# Substitutions in a nanobody modeled against an ECF sigma-24 factor

A lone arginine stood out at the target site, the only basic residue on a helical surface of hydrophobic, polar and acidic side chains. The target was an ECF subfamily RNA polymerase sigma-24 factor from Alphaproteobacteria, and the binder was a nanobody. All structures were computed models, and all binding outcomes were predictions drawn from them, not measurements.

Target sequence: MFDRASRADQLEQGLRRYLPRLFGYALSLTGDEEKAQDLVQECAMRALDAARVPADEAAFRAWLFKILRNLWIDRQRKSLESVLDTEESLLIPDLSASEGRLIDGITVHQALDRLSPAAREILCLVDLAGFTYMEAAELLEVPVGTVMSRISRARAALHAALQQSNVRALHAKRGS

Starting nanobody: EVQLVESGGGLVQAGGSLRLSCVASGITFTSVGMAWYRQPPGNERDWVATIIVEFPFYADSVKGRFTVSRDNAKNTLYLQMNSLEPEDTATYYCWDYDNKIWGQGTLVTVSS

A model of the two together, with the target as the first chain:
Amino acid sequence: MFDRASRADQLEQGLRRYLPRLFGYALSLTGDEEKAQDLVQECAMRALDAARVPADEAAFRAWLFKILRNLWIDRQRKSLESVLDTEESLLIPDLSASEGRLIDGITVHQALDRLSPAAREILCLVDLAGFTYMEAAELLEVPVGTVMSRISRARAALHAALQQSNVRALHAKRGS
Amino acid sequence: EVQLVESGGGLVQAGGSLRLSCVASGITFTSVGMAWYRQPPGNERDWVATIIVEFPFYADSVKGRFTVSRDNAKNTLYLQMNSLEPEDTATYYCWDYDNKIWGQGTLVTVSS
């Protein structure tokens, strides 16, 4: 069918381009690689099952990330219900779990790990995934002005984290 | 008419390796995502691994031991299984997300 061939091409191109960015976003939300993997897989499966897929690239990106964010919100509700039943599951995402790794240089990933969840989220949407401020505002359901102030503070925090890591990497580079 | 046919199953000792194949036939292959599932004797079918475009995902129980891959030119999905344990004993099925079809399954038996 003509529509199905076009749909499959749109999915293949969009998922190829945006799955890595979607994983980065999922990681910013969950703080856990395995949970991020689970979210991305379920999101991709829902995208594969959707009757219609946005043809426009920006619309595809917004649509895909909305699916993932809604899944994450739903899991946060389930996690709260589970915690009320078990008492042991109040988990705060911890992106510093990889501190035992030997890394010679600075990466954006390392710097993002040092930021608050809100700062990681807005940077992942705007600077890494390419959302406009209006697109991010629509996804997050906040005013555009809120996005602008959040991204400004997040970029300042990222810059500070990169400068501190750069100093350490420069001093360590000759001694390794 | 689309069919998925798994192969490569058999009897293997614990610690051994097997490579499963799933060949798609009778289609113009446009599938974006494919997966491996397994059904241990007397149990429900469990997810093992998924490959979406080129990006693999794994269940915790197999991470680091199994590798999913695909060769689109041959319409074939692979599962390389290393360091096999008796708990890996199951009938292994491939699944095509786009066409929503299962293969017939291939039996893997891991003896201790």
């Amino acid at each position: 069918m003509f529509d199905r061939a076009s749909r499959a091409d749109q999915l293949e191109q969009g998922l190829r381009r945006y799955l890595p960015r979607l994983f980065g976003y999922a990681l910013s939300l969950t703080g856990d690689e395995e949970k991020a993997q689970d979210l991305v897989q379920e999101c991709a499966m829902r995208a594969l099952d959707a009757a219609r897929v946005p043809a426009d690239e920006a619309a595809f990106r917004a649509w895909l990330f909305k699916i993932l964010r809604n899944l994450w919100i739903d899991r946060q509700r389930k996690s709260l219900e589970s915690v009320l039943d078990t008492e042991e599951s109040l988990l705060i995402p911890d992106l510093s779990a990889s501190e035992g790794r030997l890394i010679d240089g600075i990466t954006v990933h390392q710097a993002l790990d040092r930021l608050s969840p809100a700062a990681r989220e807005i940077l992942c949407l705007v600077d890494l995934a390419g959302f406009t401020y209006m697109e991010a505002a629509e996804l997050l359901e906040v005013p555009v002005g809120t996005v602008m102030s959040r991204i400004s503070r997040a970029r300042a925090a990222l810059h500070a984290a990169l400068q501190q890591s750069n100093v350490r990497a420069l001093h360590a580079k000759r001694g390794s | 008419e689309v069919q998925l046919v798994e192969s490569g199953g058999g009897l293997v000792q614990a610690g051994g390796s097997l490579r499963l194949s799933c060949v798609a036939s009778g289609i113009t292959f446009t599938s974006v995502g494919m997966a491996w599932y397994r059904q241990p004797p007397g149990n429900e079918r469990d997810w093992v691994a998924t490959i979406i475009v080129e990006f693999p995902f794994y269940a915790d129980s197999v991470k680091g031991r199994f590798t999913v891959s695909r060769d689109n030119a041959k319409n074939t999905l692979y599962l390389q299984m290393n360091s096999l344990e008796p708990e890996d004993t199951a009938t292994y099925y491939c699944w095509d997300y786009d066409n929503k079809i299962w293969g017939q399954g291939t039996l893997v038996t891991v003896s201790s």

Residues were numbered sequentially along each chain, not by an antibody scheme. Each variant was built from, and compared with, the best design so far, called the working design.

## CDR2 and the surface around target Leu19

The first variant changed binder Phe55 to Tyr in CDR2, where the phenyl ring had rested on target Leu19 and Pro20. Predicted binding was essentially unchanged, and Phe55 was retained. Tyrosine touched the same residues, suggesting that the ring made the contact and the hydroxyl added little.

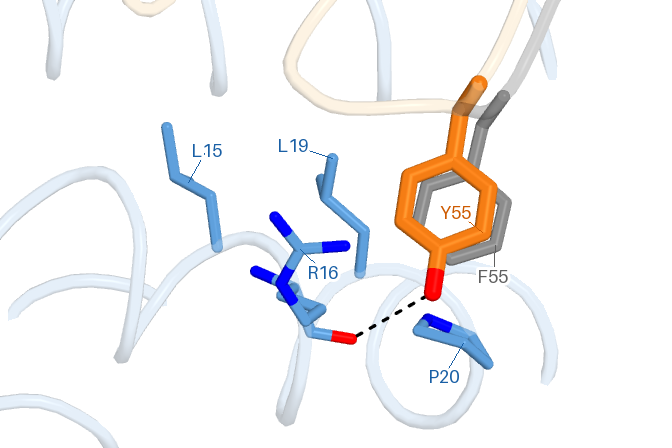
Binder Phe55 to Tyr near target Leu19 and Pro20, with the old side chain gray, the new one orange and target residues blue. Each close-up shows one of several predicted models, with close polar atoms joined by dashes; the text follows the consensus of the predictions, so the two can differ.

The next variant combined binder Ile52 to Arg, Phe57 to Tyr and Tyr97 to Trp. On the target, Ile52 had contacted Leu15, Leu19 and Ala44; Phe57, Val40 and Gln41; and Tyr97, in CDR3, Met45 and Leu48. It scored below the working design and gave no reliable complex. A charge among hydrophobic residues was a plausible cause, but the substitutions could not be separated.

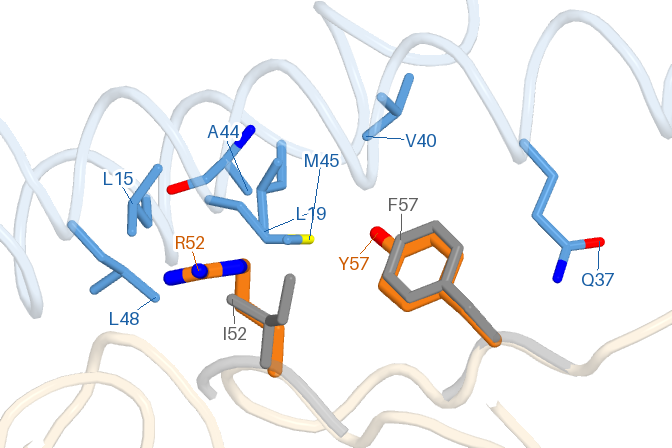
Ile52 to Arg and Phe57 to Tyr, overlaid on the earlier pose, with target Leu15, Leu19, Val40 and Ala44.

Binder Val53, which lay against target Arg16, was changed to Ala. Predicted binding was weaker, and the model could not place the nanobody with confidence. Alanine may have been too short to cover the nonpolar stem of the arginine.

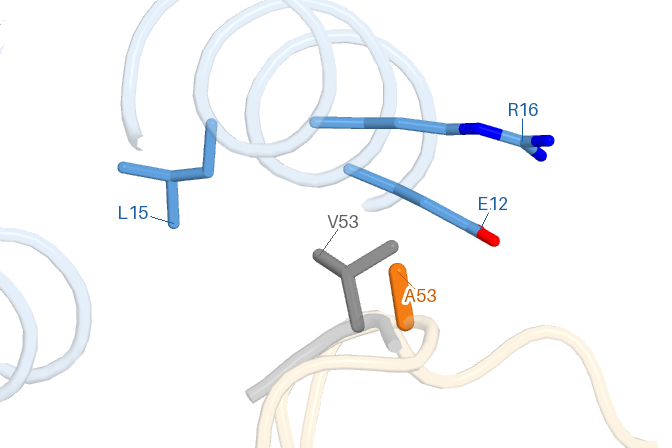
Val53 to Ala beside target Glu12, Leu15 and Arg16.

Binder Ile52 to Glu placed a carboxylate at the position facing target Leu15, Leu19 and Ala44. The variant underperformed in silico, with no dependable binding mode. Burying a charge there would probably cost hydration without supplying a partner.

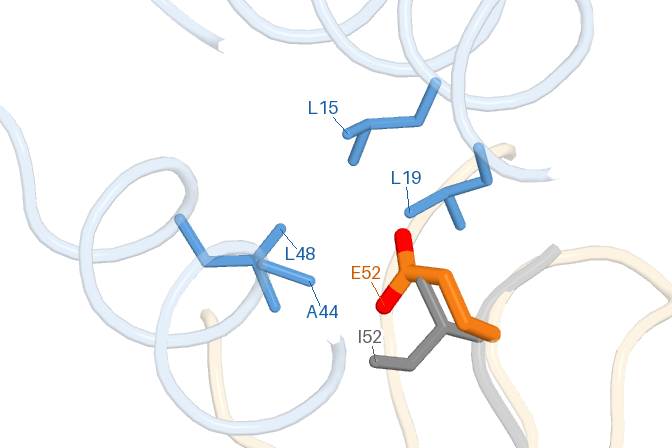
Ile52 to Glu, overlaid on the earlier pose, with target Leu15, Leu19, Ala44 and Leu48.

Binder Ile52 to Val shortened the side chain on that same patch by one carbon. Predicted binding was much stronger, and this became the working design. Valine kept target Leu15 and Leu19 and touched Leu48 in place of Ala44. A smaller hydrophobic group may have seated better, although the contacts did not explain the size of the gain.

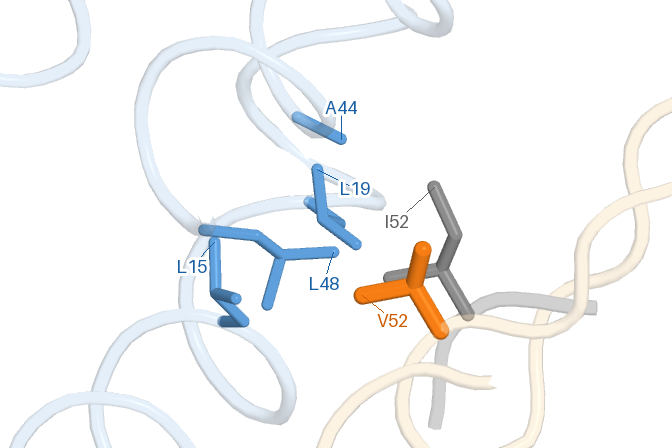
Ile52 to Val among target Leu15, Leu19, Ala44 and Leu48.

## The interface edge near target Gln37 and Gln41

Binder Pro56, which only grazed target Gln37, was changed to Ala. The substitution was predicted to weaken binding greatly. Alanine made no persistent contact, and other binder residues shifted: Trp47 lost target Met45, Val52 moved from Leu48 to Ala44, and Tyr97 gained a hydrogen bond to Gln41. Proline's rigid backbone may have held CDR2 in shape.

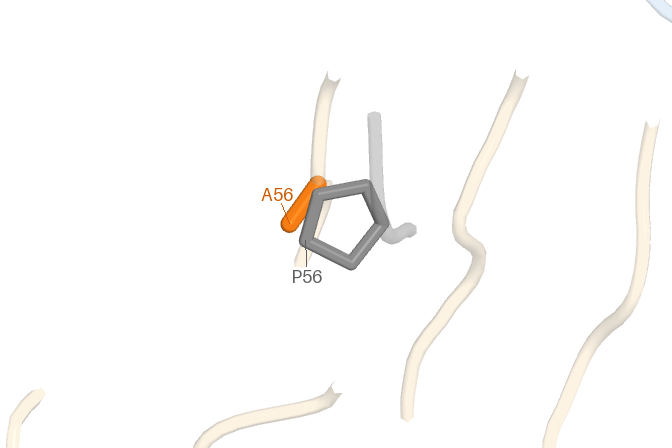
Pro56 to Ala, with no target residue close enough to be drawn.

Binder Gly33 to Ala, Phe55 to Leu and Pro56 to Leu were tested together. Gly33, in CDR1, had brushed target Leu48, Phe55 had covered Leu19 and Pro20, and Pro56 had just reached Gln37. The variant scored far below the working design and lacked a credible docked structure. This was consistent with a need for the proline, though the other substitutions could have contributed.

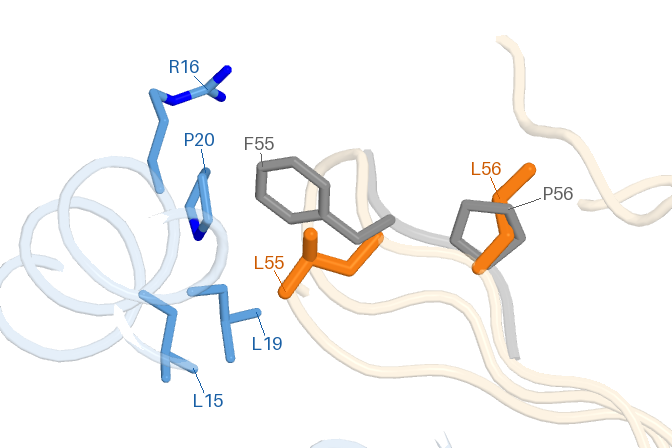
Phe55 to Leu and Pro56 to Leu, overlaid on the earlier pose, with target Leu19 and Pro20.

Binder Tyr58 to Gly removed a ring from a CDR2 residue in marginal contact with target Gln41. By the model, this variant was far less likely to bind, and its placement was uncertain. So slight a contact could not account for the loss; glycine may have loosened the nanobody's own structure.

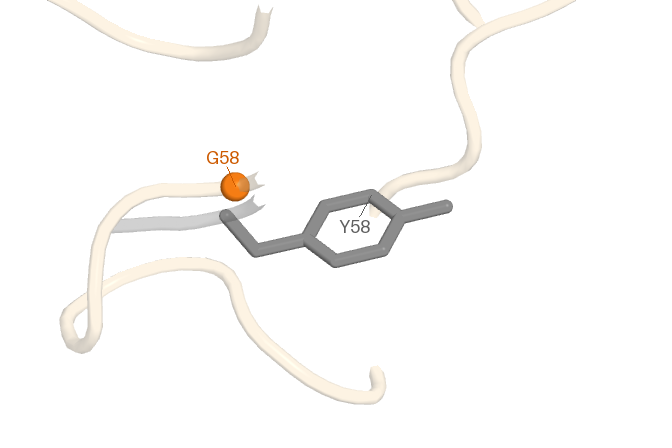
Tyr58 to Gly, with no target residue near enough to be shown.

## CDR1 and the two sides of the site

Binder Phe29 to Lys and Ser31 to Ala in CDR1 were combined with Asn99 to Arg in CDR3. None of the original residues had touched the target consistently. The variant outperformed the working design in silico, and all three substitutions were carried forward. Lys29 formed a salt bridge with target Asp9, while Ala31 and Arg99 made no steady contact. Added positive charge may have suited this partly acidic site, but no single substitution could be credited.

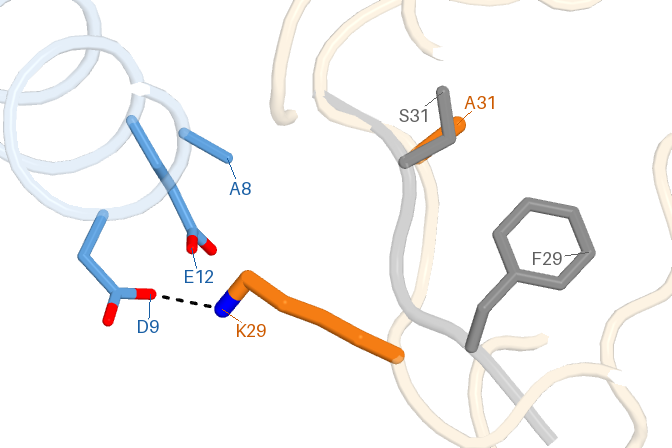
Phe29 to Lys and Ser31 to Ala near target Ala8, Asp9 and Glu12.

Binder Gly33 to Met added a side chain where glycine had only skimmed target Leu48. Predicted binding was stronger, and the working design took on the substitution. Methionine lay against target Ala44, Met45 and Leu48, probably filling vacant hydrophobic space. Elsewhere, binder Thr50 gained a hydrogen bond to target Gln41, Val52 shifted from Leu48 to Ala44, and Lys63 lost a salt bridge with Asp38.

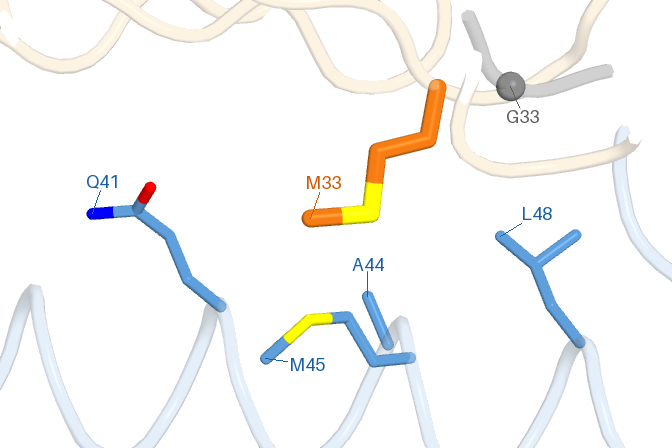
Gly33 to Met beside target Gln41, Ala44, Met45 and Leu48.

## CDR3 and the surface around target Leu48

The next variant carried binder Val53 to Phe, Tyr97 to Arg and Lys100 to Glu. Val53 had contacted target Glu12 and Arg16, Tyr97 had rested on Met45, and Lys100 had formed a salt bridge with Asp49. Together they were predicted to weaken binding sharply. Phe53 additionally reached Leu15, and Arg97 kept Met45 and paired with Asp49, but Glu100 made no stable contact. Binder Met33 and Val52 both lost target Ala44. Charge reversal near Asp49 or crowding by the new ring could have been responsible.

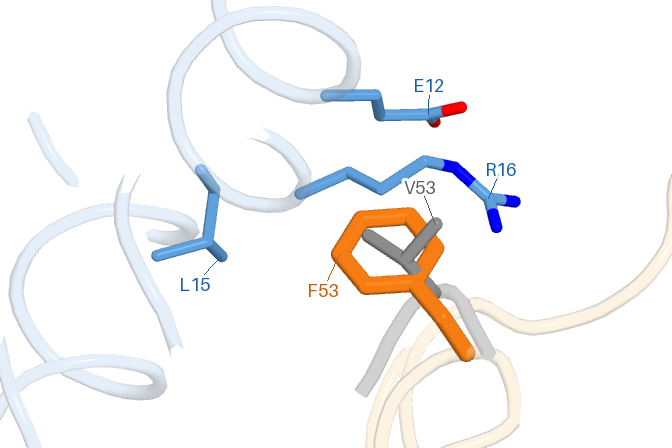
Val53 to Phe with target Glu12, Leu15 and Arg16.

Binder Asp98, in faint contact with target Leu48, was changed to Asn. The variant scored about level with the working design and was not adopted. The contact stayed faint, suggesting that this charge mattered little.

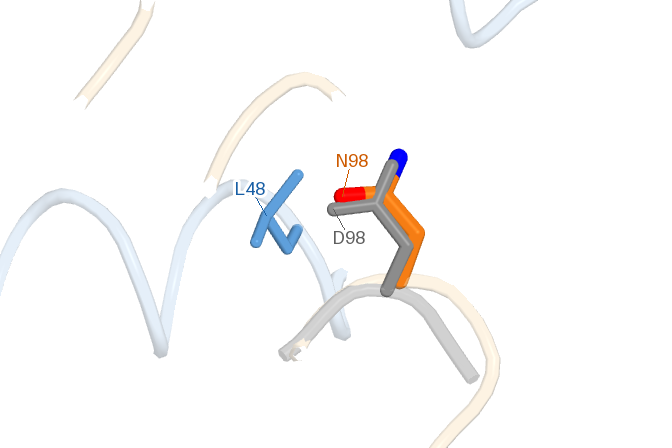
Asp98 to Asn near target Leu48.

## The CDR1 face

Binder Met33 to Gln altered the residue nestled against target Ala44, Met45 and Leu48. Predicted binding was far weaker, with no convincing arrangement of the two chains. Because glutamine is similar in length, the likely problem was its polar amide on a hydrophobic surface.

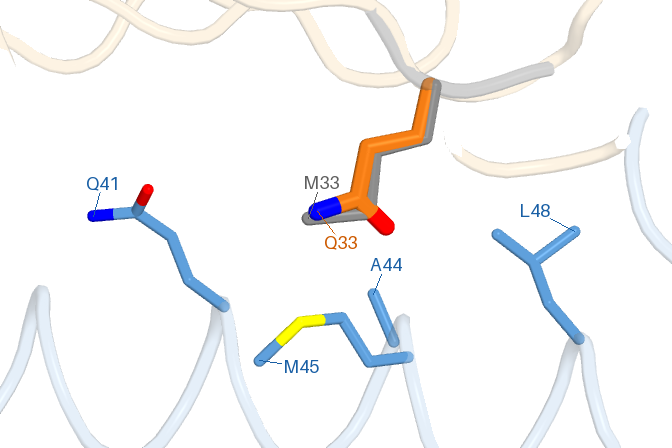
Met33 to Gln, overlaid on the earlier pose, with target Ala44, Met45 and Leu48.

Binder Lys29, by then only lightly touching target Ala5, Ser6 and Asp9, was changed to Ser. Predicted binding held about steady, and Lys29 stayed. Serine made no lasting contact, while binder Glu54 gained packing against target Arg16. The lysine therefore appeared dispensable in this design, despite its earlier salt bridge.

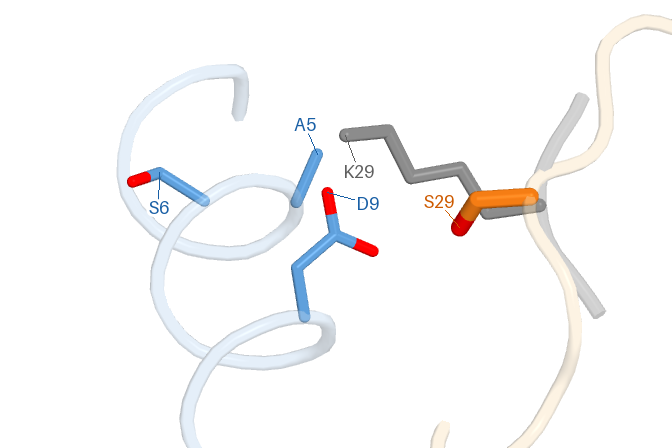
Lys29 to Ser near target Ala5, Ser6 and Asp9.

Binder Lys29 to Trp, Met33 to Phe and Phe57 to Ser were made together. Lys29 had skirted target Ala5, Ser6 and Asp9; Met33 had contacted Ala44, Met45 and Leu48; and Phe57 had spanned Gln37, Val40 and Gln41. The variant underperformed badly in silico, and no trustworthy complex emerged. Loss of the ring at 57 or rigid bulk at 33 could have explained this, but neither was tested alone.

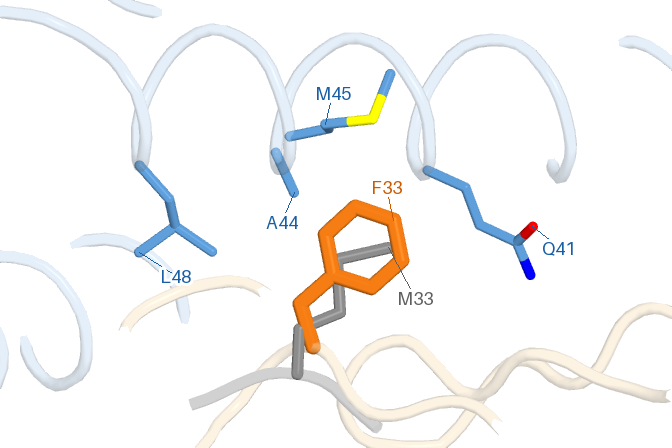
Met33 to Phe with target Gln41, Ala44, Met45 and Leu48.

Binder Val32, which contacted target Glu12 and Leu48, was changed to Arg. The model rated the variant about as likely to bind, so Val32 remained. Arginine kept both contacts without forming a salt bridge, and binder Val53 gained target Leu15. Its nonpolar stem may simply have stood in for valine.

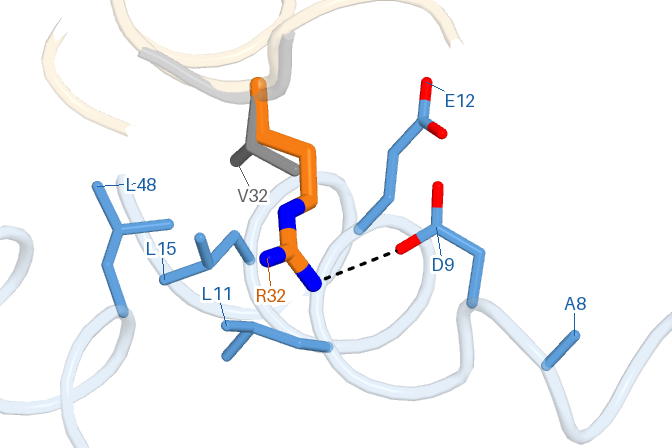
Val32 to Arg with target Asp9, Leu11, Glu12 and Leu48.

## CDR3 at target Asp49

Binder Lys100 to Tyr replaced the salt-bridge partner of target Asp49. The variant scored far below the working design. Tyrosine hydrogen-bonded to Asp49, but a neutral hydroxyl was apparently a poor replacement for a positive charge, in keeping with the earlier variant containing Glu100.

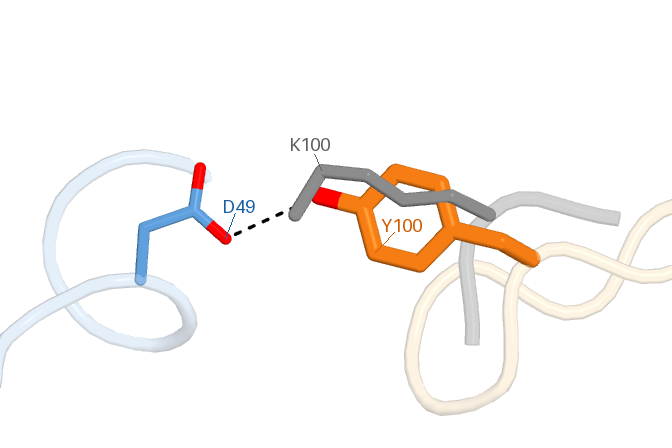
Lys100 to Tyr beside target Asp49.

## The resulting interface

The best design carried Phe29 to Lys, Ser31 to Ala, Gly33 to Met, Ile52 to Val and Asn99 to Arg. Its predicted binding was far stronger than that of the starting nanobody, and its interface was modeled with confidence.

Final nanobody: EVQLVESGGGLVQAGGSLRLSCVASGITKTAVMMAWYRQPPGNERDWVATIVVEFPFYADSVKGRFTVSRDNAKNTLYLQMNSLEPEDTATYYCWDYDRKIWGQGTLVTVSS

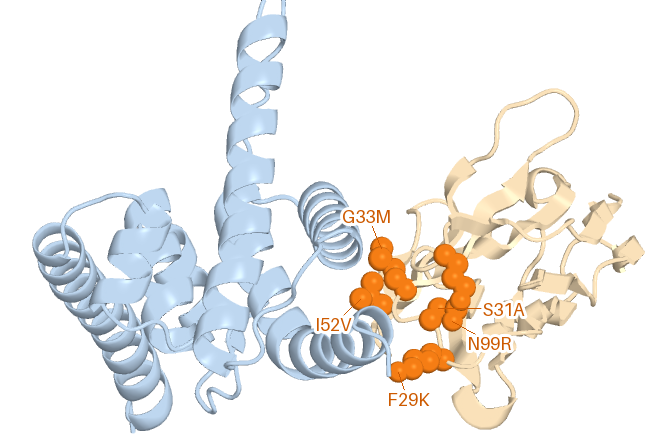
The final complex, with the target pale blue, the binder pale orange and the side chains that differ from the start as orange spheres.

The predictions favored a well-fitted hydrophobic center: a small branched residue at binder 52 against target Leu19 and Ala44, and a flexible nonpolar methionine at 33 against Ala44, Met45 and Leu48. They also favored valine over alanine at 53, beside target Arg16, and accepted either Phe or Tyr at 55, over Leu19 and Pro20.

At the rim, they favored a positive charge at binder 100, opposite target Asp49. Binder Glu54 paired with target Arg16, Phe57 and Tyr97 lay on Val40 and Met45, and Trp47 and Thr50 met Gln41, though none was tested individually. Binder positions 29, 32 and 98 tolerated the single substitutions tried.

The predictions argued against charge at 52, a polar amide at 33, loss of the charge at 100, and replacement of Pro56 or Tyr58, which appeared to matter far more than their light contacts suggested.